# Nanobody substitutions against a RimI-like acetylase

The target is a ribosomal protein S18 acetylase RimI-like enzyme from Actinomycetota.

Target sequence: MTAIPSPVAREEVRVRPRRPADVAPLGEVLAAQQPASGYPHRWPLPYPVAEFVVRADEEAAWVAEVAGRPVGHVSVTTVRDDRHGAIWSAGSGRPVAELGCVSVLFVAPDVQGRGVGGLLLDTAVAHLRSTGRTPVLDVDRHDGVAHAVYLHKGWRVVGEARFEWQHPGAPPARMLVLP

Starting nanobody, numbered sequentially along the chain: QVQLVETGGGLVQPGGSLRLSCTASGFTFKDYFMNWVRQAPGKGLEWLSGISPRGRYIFYADSVKGRFTISRDNAKNTLYLQMNSLQPDDTAVYFCAKLGSISKGYSGPDVEKAYWGQGTQVTVSS

This is the structural model for those sequences.
């Protein structure tokens, strides 16, 4: 008997760079998962969904796919020298230029609980590490599932702040660093 | 101060073509998604098309896909809409728009006030 073949891969998750054709299907994934996750915080968005998915200051973006269908997303965006960057900088002990933000992380409802979100997060972190950057992110106070995943993966809370995307009266978002 | 000025509208016969231009000032044009929207008589605003800052990502509403082409020239701070195969139900005021999101994109992008110009009238009539 030769080597045992790998299991049938019809449920295999692949992570790859995002392509323009992915954006419309990813917008549908974002909408489908929003009621359960509360992400994005503002919903419906006051602008086209494509502008949420594709960030002008993104450095890189990846898609998780199953059988060619996009089922998850993550990107890396710039940390600016502003009040939020100052909190991450103080908490990490690194200048803003050495930070990178994990952003726009979401997965389809039908693949939740399969580790897809973690795989996407690890991909973004690996990219940041390969360029000498310390990963940072922010998470809504009410997203307890995402927060628990981040803590389990070694992320630390370094502060809280309000962001302009939050509804008035919402509690400050948590700001995290991965040392 | 954000300003968007649309030009190139006019009267055209069914099946004809027009090219709209939108000149932008008061913000860093190359850092923003830009959009075209229209408002037909007695109707609400209809989003038609959007283009990412560097032009890599382009989106169309189903109603105009295949007939309209969005483009931008960041050196001239100008957004374009080439409209082909125009039909009477394309009659509307057409607006160039800077809609809501900004380039600062943390976990949720910041929300800014939406801006659009005064619009340019397109009339498709035999």
């Amino acid at each position: 008997m030769t080597a045992i073949p790998s299991p049938v891969a019809r449920e295999e998750v692949r992570v790859r760079p995002r392509r323009p054709a992915d954006v419309a299907p990813l917008g549908e994934v974002l909408a489908a998962q929003q009621p359960a996750s509360g992400y994005p915080h503002r919903w419906p968005l006051p602008y086209p969904v494509a502008e949420f998915v594709v960030r002008a200051d993104e450095e890189a973006a990846w898609v998780a796919e199953v059988a060619g269908r996009p089922v998850g997303h993550v990107s890396v965006t710039t940390v600016r020298d502003d009040r939020h960057g100052a909190i991450w900088s103080a908490g990490s002990g690194r200048p803003v230029a050495e930070l990178g933000c994990v952003s726009v992380l979401f997965v389809a409802p039908d693949v939740q609980g399969r580790g897809v979100g973690g795989l996407l997060l690890d991909t973004a972190v690996a990219h940041l590490r390969s360029t000498g950057r310390t990963p940072v992110l922010d998470v809504d106070r009410h997203d307890g599932v995402a927060h628990a995943v981040y803590l389990h993966k070694g992320w630390r809370v370094v502060g809280e702040a309000r962001f302009e995307w939050q509804h008035p009266g919402a509690p400050p978002a948590r700001m995290l660093v991965l040392p | 101060q954000v300003q968007l000025v649309e030009t190139g509208g006019g009267l055209v016969q069914p099946g004809g073509s027009l090219r709209l231009s939108c000149t932008a000032s008061g913000f860093t044009f190359k850092d923003y998604f830009m959009n075209w929207v229209r408002q037909a008589p007695g109707k609400g605003l209809e989003w038609l098309s959007g283009i990412s800052p560097r032009g890599r990502y382009i989106f169309y509403a189903d109603s105009v896909k295949g007939r309209f082409t969005i483009s931008r020239d960041n050196a001239k701070n100008t957004l374009y809409l080439q409209m082909n195969s125009l039909q009477p139900d394309d009659t509307a005021v057409y607006f160039c728009a800077k809609l809501g999101s900004i380039s600062k994109g943390y976990s949720g992008p910041d929300v800014e006030k939406a801006y659009w110009g005064q619009g340019t009238q397109v009339t498709v009539s035999s």

All structures and binding outcomes here are computed, not measured.

## Y106S

In the starting binder, the first reference, Y106 of CDR3 lies against target H84, W88 and F163 and hydrogen-bonds to R55, R80 and D82. Under Y106S, the interface is predicted to become stronger.

The serine hydrogen-bonds to target Y39 and D138 and pairs backbone to backbone with target V104. Its small size probably lets the loop settle against these polar groups. This mutant becomes the reference.

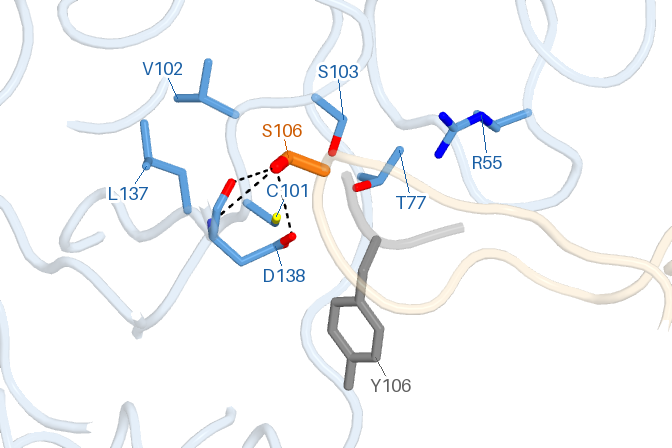
Y106S, with the old side chain gray, the new one orange and target residues, including V104 and D138, blue. These views use one predicted model apiece and draw its polar contacts as dashes; the text follows the consensus of the predictions, so the two can differ.

## P109D

CDR3 residue P109 rests on target Y47, F52 and R55. If the binder takes on P109D, its engagement is expected to be impaired.

No reliable bound structure emerges. Aspartate probably suits the aromatic surface poorly and lacks proline's rigidity. Proline stays.

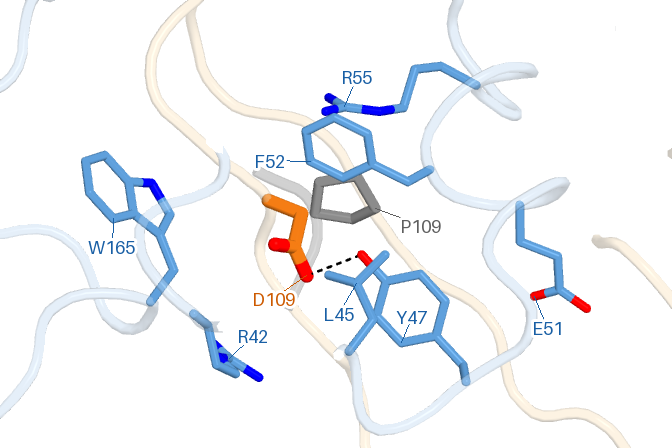
P109D beside target Y47, F52 and R55.

## F59Y

In CDR2, F59 touches target V23 and A50. Predicted binding under F59Y is greatly impaired.

The mutant cannot be placed with confidence. The added hydroxyl may be buried on a nonpolar patch without a partner. Phenylalanine is kept.

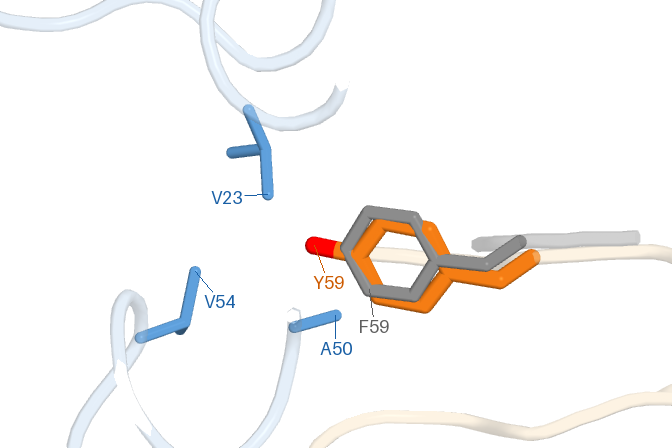
F59Y beside target V23, A50 and V54.

## Y57K and G108V

Y57 of CDR2 covers target R18, P20, V23 and V54 and hydrogen-bonds to R18, while G108 of CDR3 grazes target F52, R55 and W165. Y57K with G108V is predicted to render the binder far less potent at binding.

The bound arrangement is uncertain. Lysine may be repelled by R18 and valine may strain the loop, but their effects cannot be separated. Neither is kept.

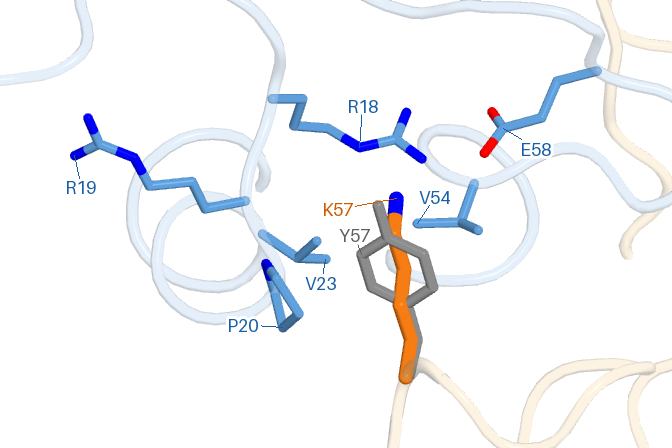
Y57K, laid onto the reference pose, near target R18, P20, V23 and V54.

## Y57A and G108D

Y57A and G108D replace the same well-packed tyrosine and lightly touching glycine. Under this pair, the modelled interface becomes much weaker.

Again no dependable complex results. Alanine gives up the ring's broad surface and aspartate brings charge near aromatic residues; either could be responsible. The reference stands.

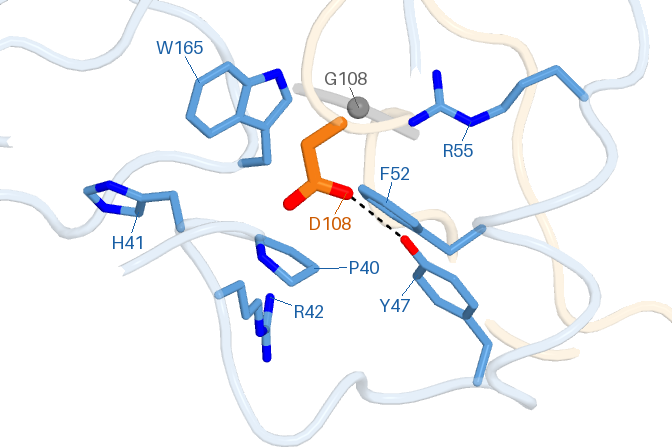
G108D near target F52, R55 and W165.

## F33W and K104G

F33 of CDR1 contacts target E51 and V54; K104 of CDR3 touches target F163 and bonds through its backbone to W165. If the binder takes on F33W and K104G, its engagement is expected to be greatly enhanced.

Tryptophan extends the contact to target A50 and A56 and hydrogen-bonds to the V54 backbone, which a phenyl ring cannot do. Glycine keeps the W165 bond and may ease the loop's turn. Either could contribute, and both enter the reference.

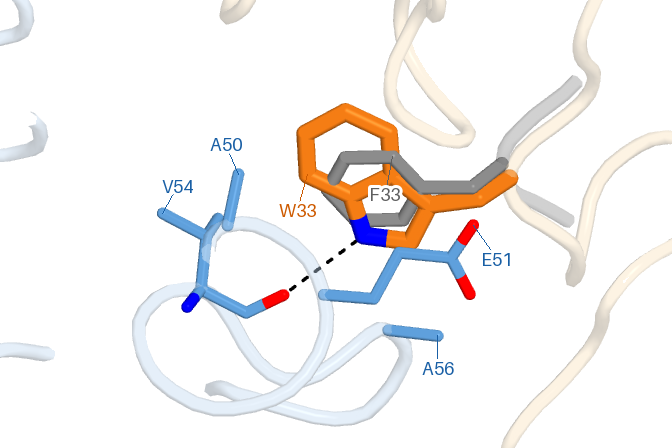
F33W against target A50, E51, V54 and A56.

## G108A

The backbone of binder G108 now hydrogen-bonds to target W165. Computed binding under G108A is impaired.

Alanine keeps that bond and leans on W165, but binder G104 and D110 lose their bonds to it. Even a methyl group seems to disturb the loop, so glycine stays.

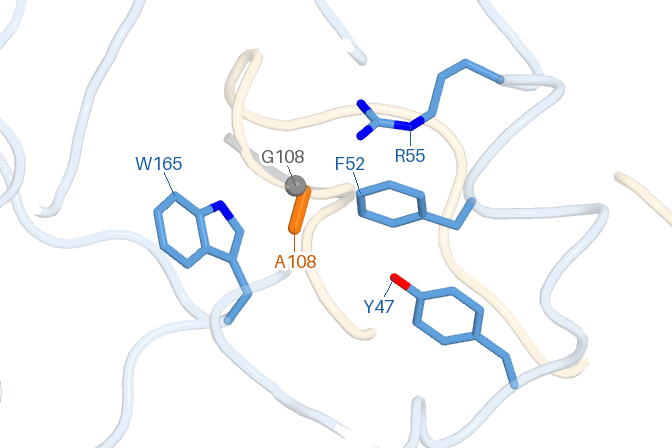
G108A near target F52, R55 and W165.

## D110Y

D110 of CDR3 touches target E164 and hydrogen-bonds to the backbone of E164 and W165. D110Y is predicted to make the nanobody a less potent binder.

Tyrosine touches and bonds to E164, but those backbone bonds disappear, as does the bond from binder G104 to W165. A short carboxylate probably fits this stretch of main chain better, and it is retained.

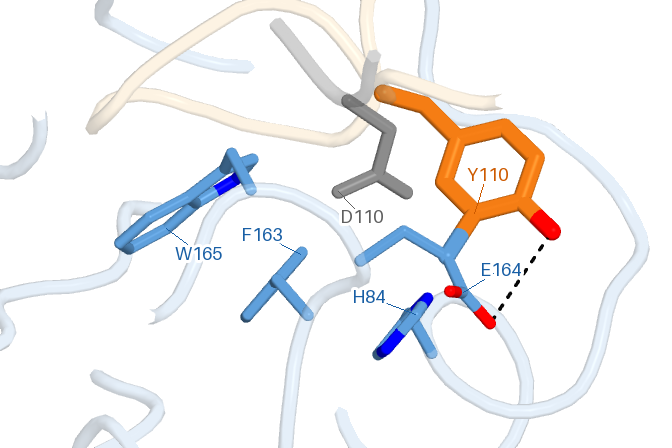
D110Y beside target F163, E164 and W165.

## S103K and S106M

In CDR3, S103 hydrogen-bonds to target D57, and S106 to target Y39, V104 and D138. Under S103K and S106M, the interface is predicted to weaken.

Lysine only brushes target R80 and D82. Methionine adds contact with target V102 and L105, but forfeits the V104 bond and part of the bonding to D138. Lost polar contacts at either position could explain the result. Both serines stay.

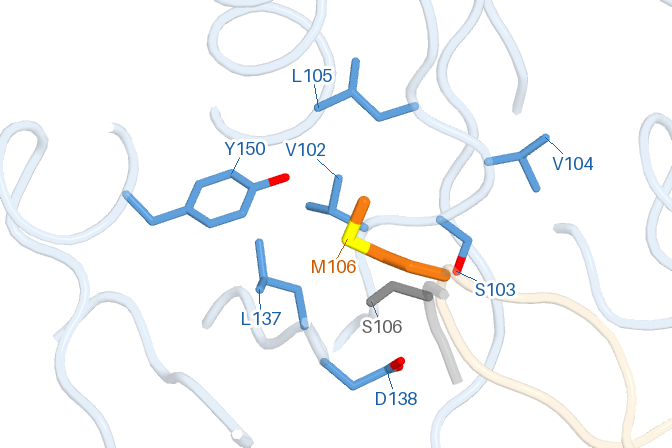
S106M among target V102, L105, L137 and D138.

## W33F

Binder W33 spans target A50, E51, V54 and A56. If it reverts through W33F, engagement is expected to be impaired.

Phenylalanine reaches only E51 and V54 and lacks the bond to the V54 backbone. Because binder G104 remains, this mutant isolates a contribution from tryptophan, which is kept.

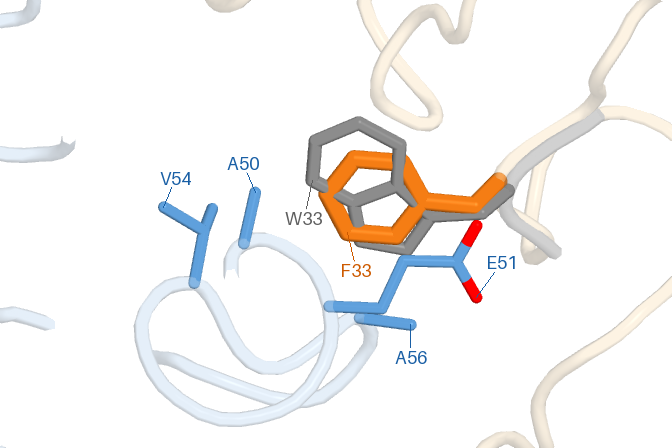
W33F against target A50, E51, V54 and A56.

## S106Y and D110Y

Binder S106 bonds to target Y39, V104 and D138, and binder D110 to the backbone of target E164 and W165. Modelled binding under S106Y and D110Y is severely impaired.

Y106 bonds to target R55 and lies against W88, C101, D138 and F163, while Y110 scarcely reaches the target. Both original sets of hydrogen bonds are gone, and the earlier single substitutions suggest that each tyrosine carries a cost. Neither is adopted.

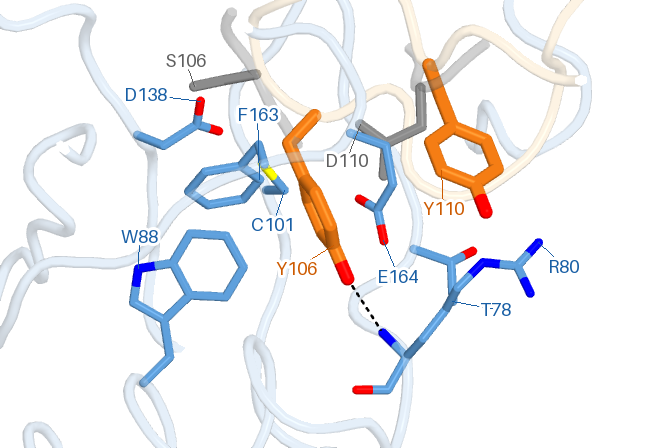
S106Y and D110Y with target W88, D138, F163 and E164.

## S107R and D110S

S107 of CDR3 hydrogen-bonds to target D138 and touches W165, while binder D110 holds the nearby target backbone. S107R with D110S renders the binder less potent in predicted binding.

Arginine forms a salt bridge with target D143 but no longer bonds to D138, and S110 merely skims E164. The new charge pair apparently cannot repay the combined losses. The reference is unchanged.

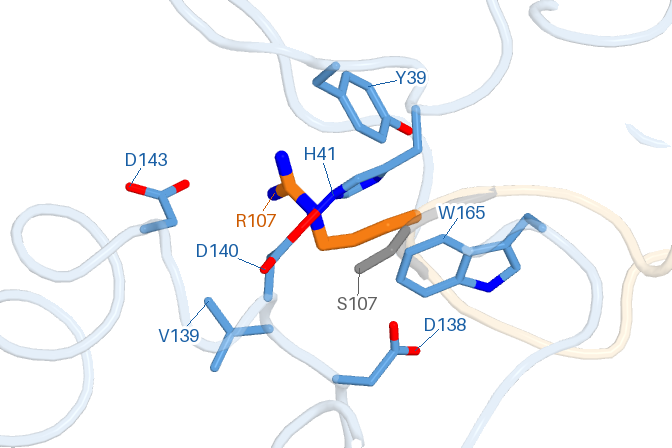
S107R near target Y39, D138, D143 and W165.

## G108L

Binder G108 meets target W165 through a backbone hydrogen bond. Under G108L, the computed interface becomes much weaker.

Leucine presses on target Y39 and W165, but both it and binder G104 lose their bonds to W165. The bond to Y39 passes from binder S106 to S107, suggesting that the loop shifts to make room. Glycine remains.

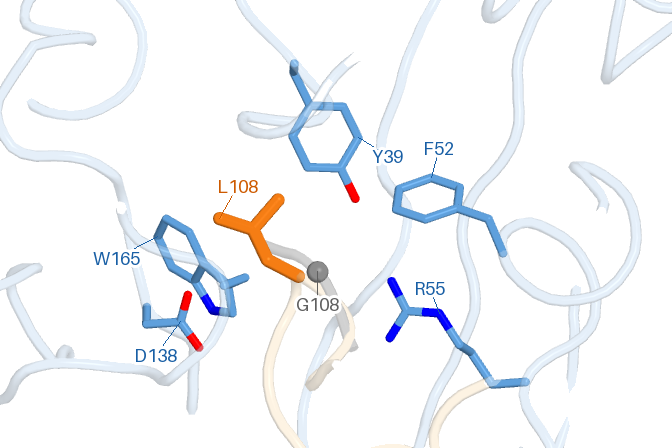
G108L near target Y39, R55 and W165.

## Y57P

Binder Y57 bonds to target R18 and covers P20, V23 and V54. If the binder takes on Y57P, its engagement is expected to suffer greatly.

No trustworthy pose is found. Proline removes the aromatic ring and hydroxyl and may also distort CDR2. Tyrosine stays.

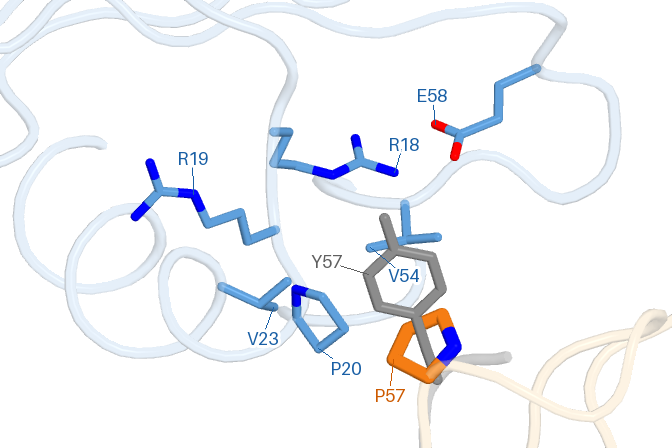
Y57P, laid onto the reference pose, near target R18, P20, V23 and V54.

## W33K

Binder W33 lies across target A50, E51, V54 and A56. Predicted binding under W33K is greatly impaired.

The new contacts cannot be assigned reliably. Although lysine could in principle pair with E51, its flexible chain probably cannot replace a broad aromatic face. Tryptophan is retained.

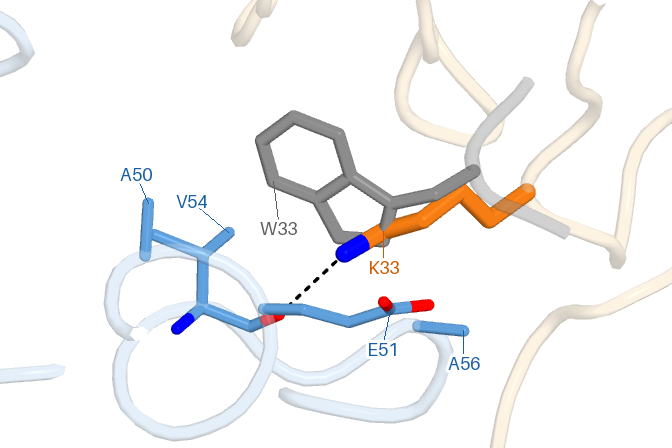
W33K beside target A50, E51, V54 and A56.

## A114I

A114 of CDR3 has no consistent contact with the target. A114I is predicted to render the binder far more potent at binding.

Isoleucine only grazes target P46, too little to explain the gain. It may act by reseating its surroundings: binder L99 moves from target P48 to Y47 and E51, binder F59 trades target V23 for P48, and binder V111 leaves P46. This mutant becomes the reference.

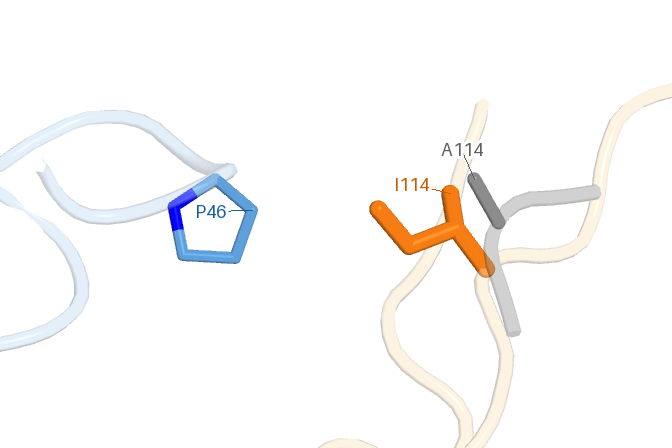
A114I beside target P46.

## G108Y

In this reference, the backbone of binder G108 bonds to target R55. Under G108Y, the interface is predicted to become weaker.

Tyrosine contacts target P40, H41, F52 and W165 and bonds to the H41 backbone. However, binder G104, G105 and S106 lose backbone bonds to target W165, R55 and Y39, respectively. As with alanine and leucine, added packing seems to cost the loop its fit. Glycine is kept.

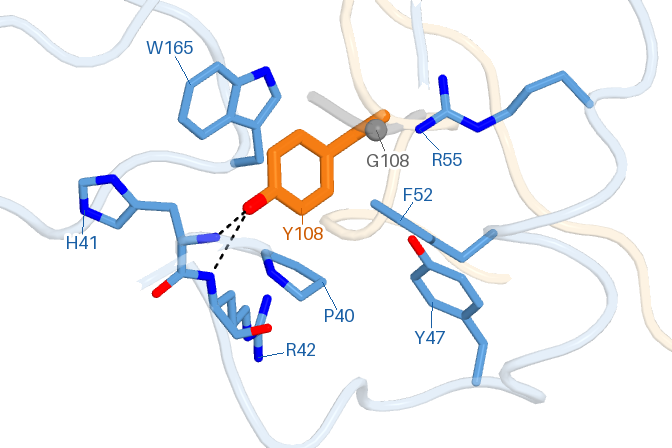
G108Y among target P40, H41, F52 and W165.

## What the target favors

The best design carries F33W, K104G, Y106S and A114I. It has a confidently modelled interface and is predicted to bind far better than the start.

Final sequence: QVQLVETGGGLVQPGGSLRLSCTASGFTFKDYWMNWVRQAPGKGLEWLSGISPRGRYIFYADSVKGRFTISRDNAKNTLYLQMNSLQPDDTAVYFCAKLGSISGGSSGPDVEKIYWGQGTQVTVSS

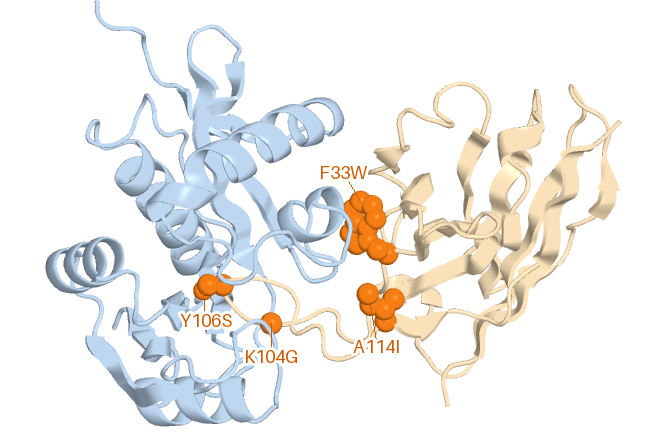
The final complex, with the target pale blue, the binder pale orange and side chains that differ from the start as orange spheres.

The predictions favor aromatic binder residues on the target surface around P20, A50 and V54. Tryptophan at 33 and tyrosine at 57 each combine broad packing with a hydrogen bond, whereas position 59 prefers phenylalanine, without a hydroxyl.

In CDR3, they favor small residues that preserve hydrogen bonding: serine at 106 and probably 107 beside target D138, and glycine at 108. Glycine at 104 is compatible, though its own contribution is unresolved. Proline at 109 suits target Y47 and F52, aspartate at 110 suits the backbone of target E164 and W165, and isoleucine at 114 appears to help indirectly.

The predictions disfavor removing the aromatic rings, placing charge at 33 or 109, and enlarging 106, 108 or 110. In this loop, extra side-chain contact repeatedly fails to make up for the hydrogen bonds it displaces.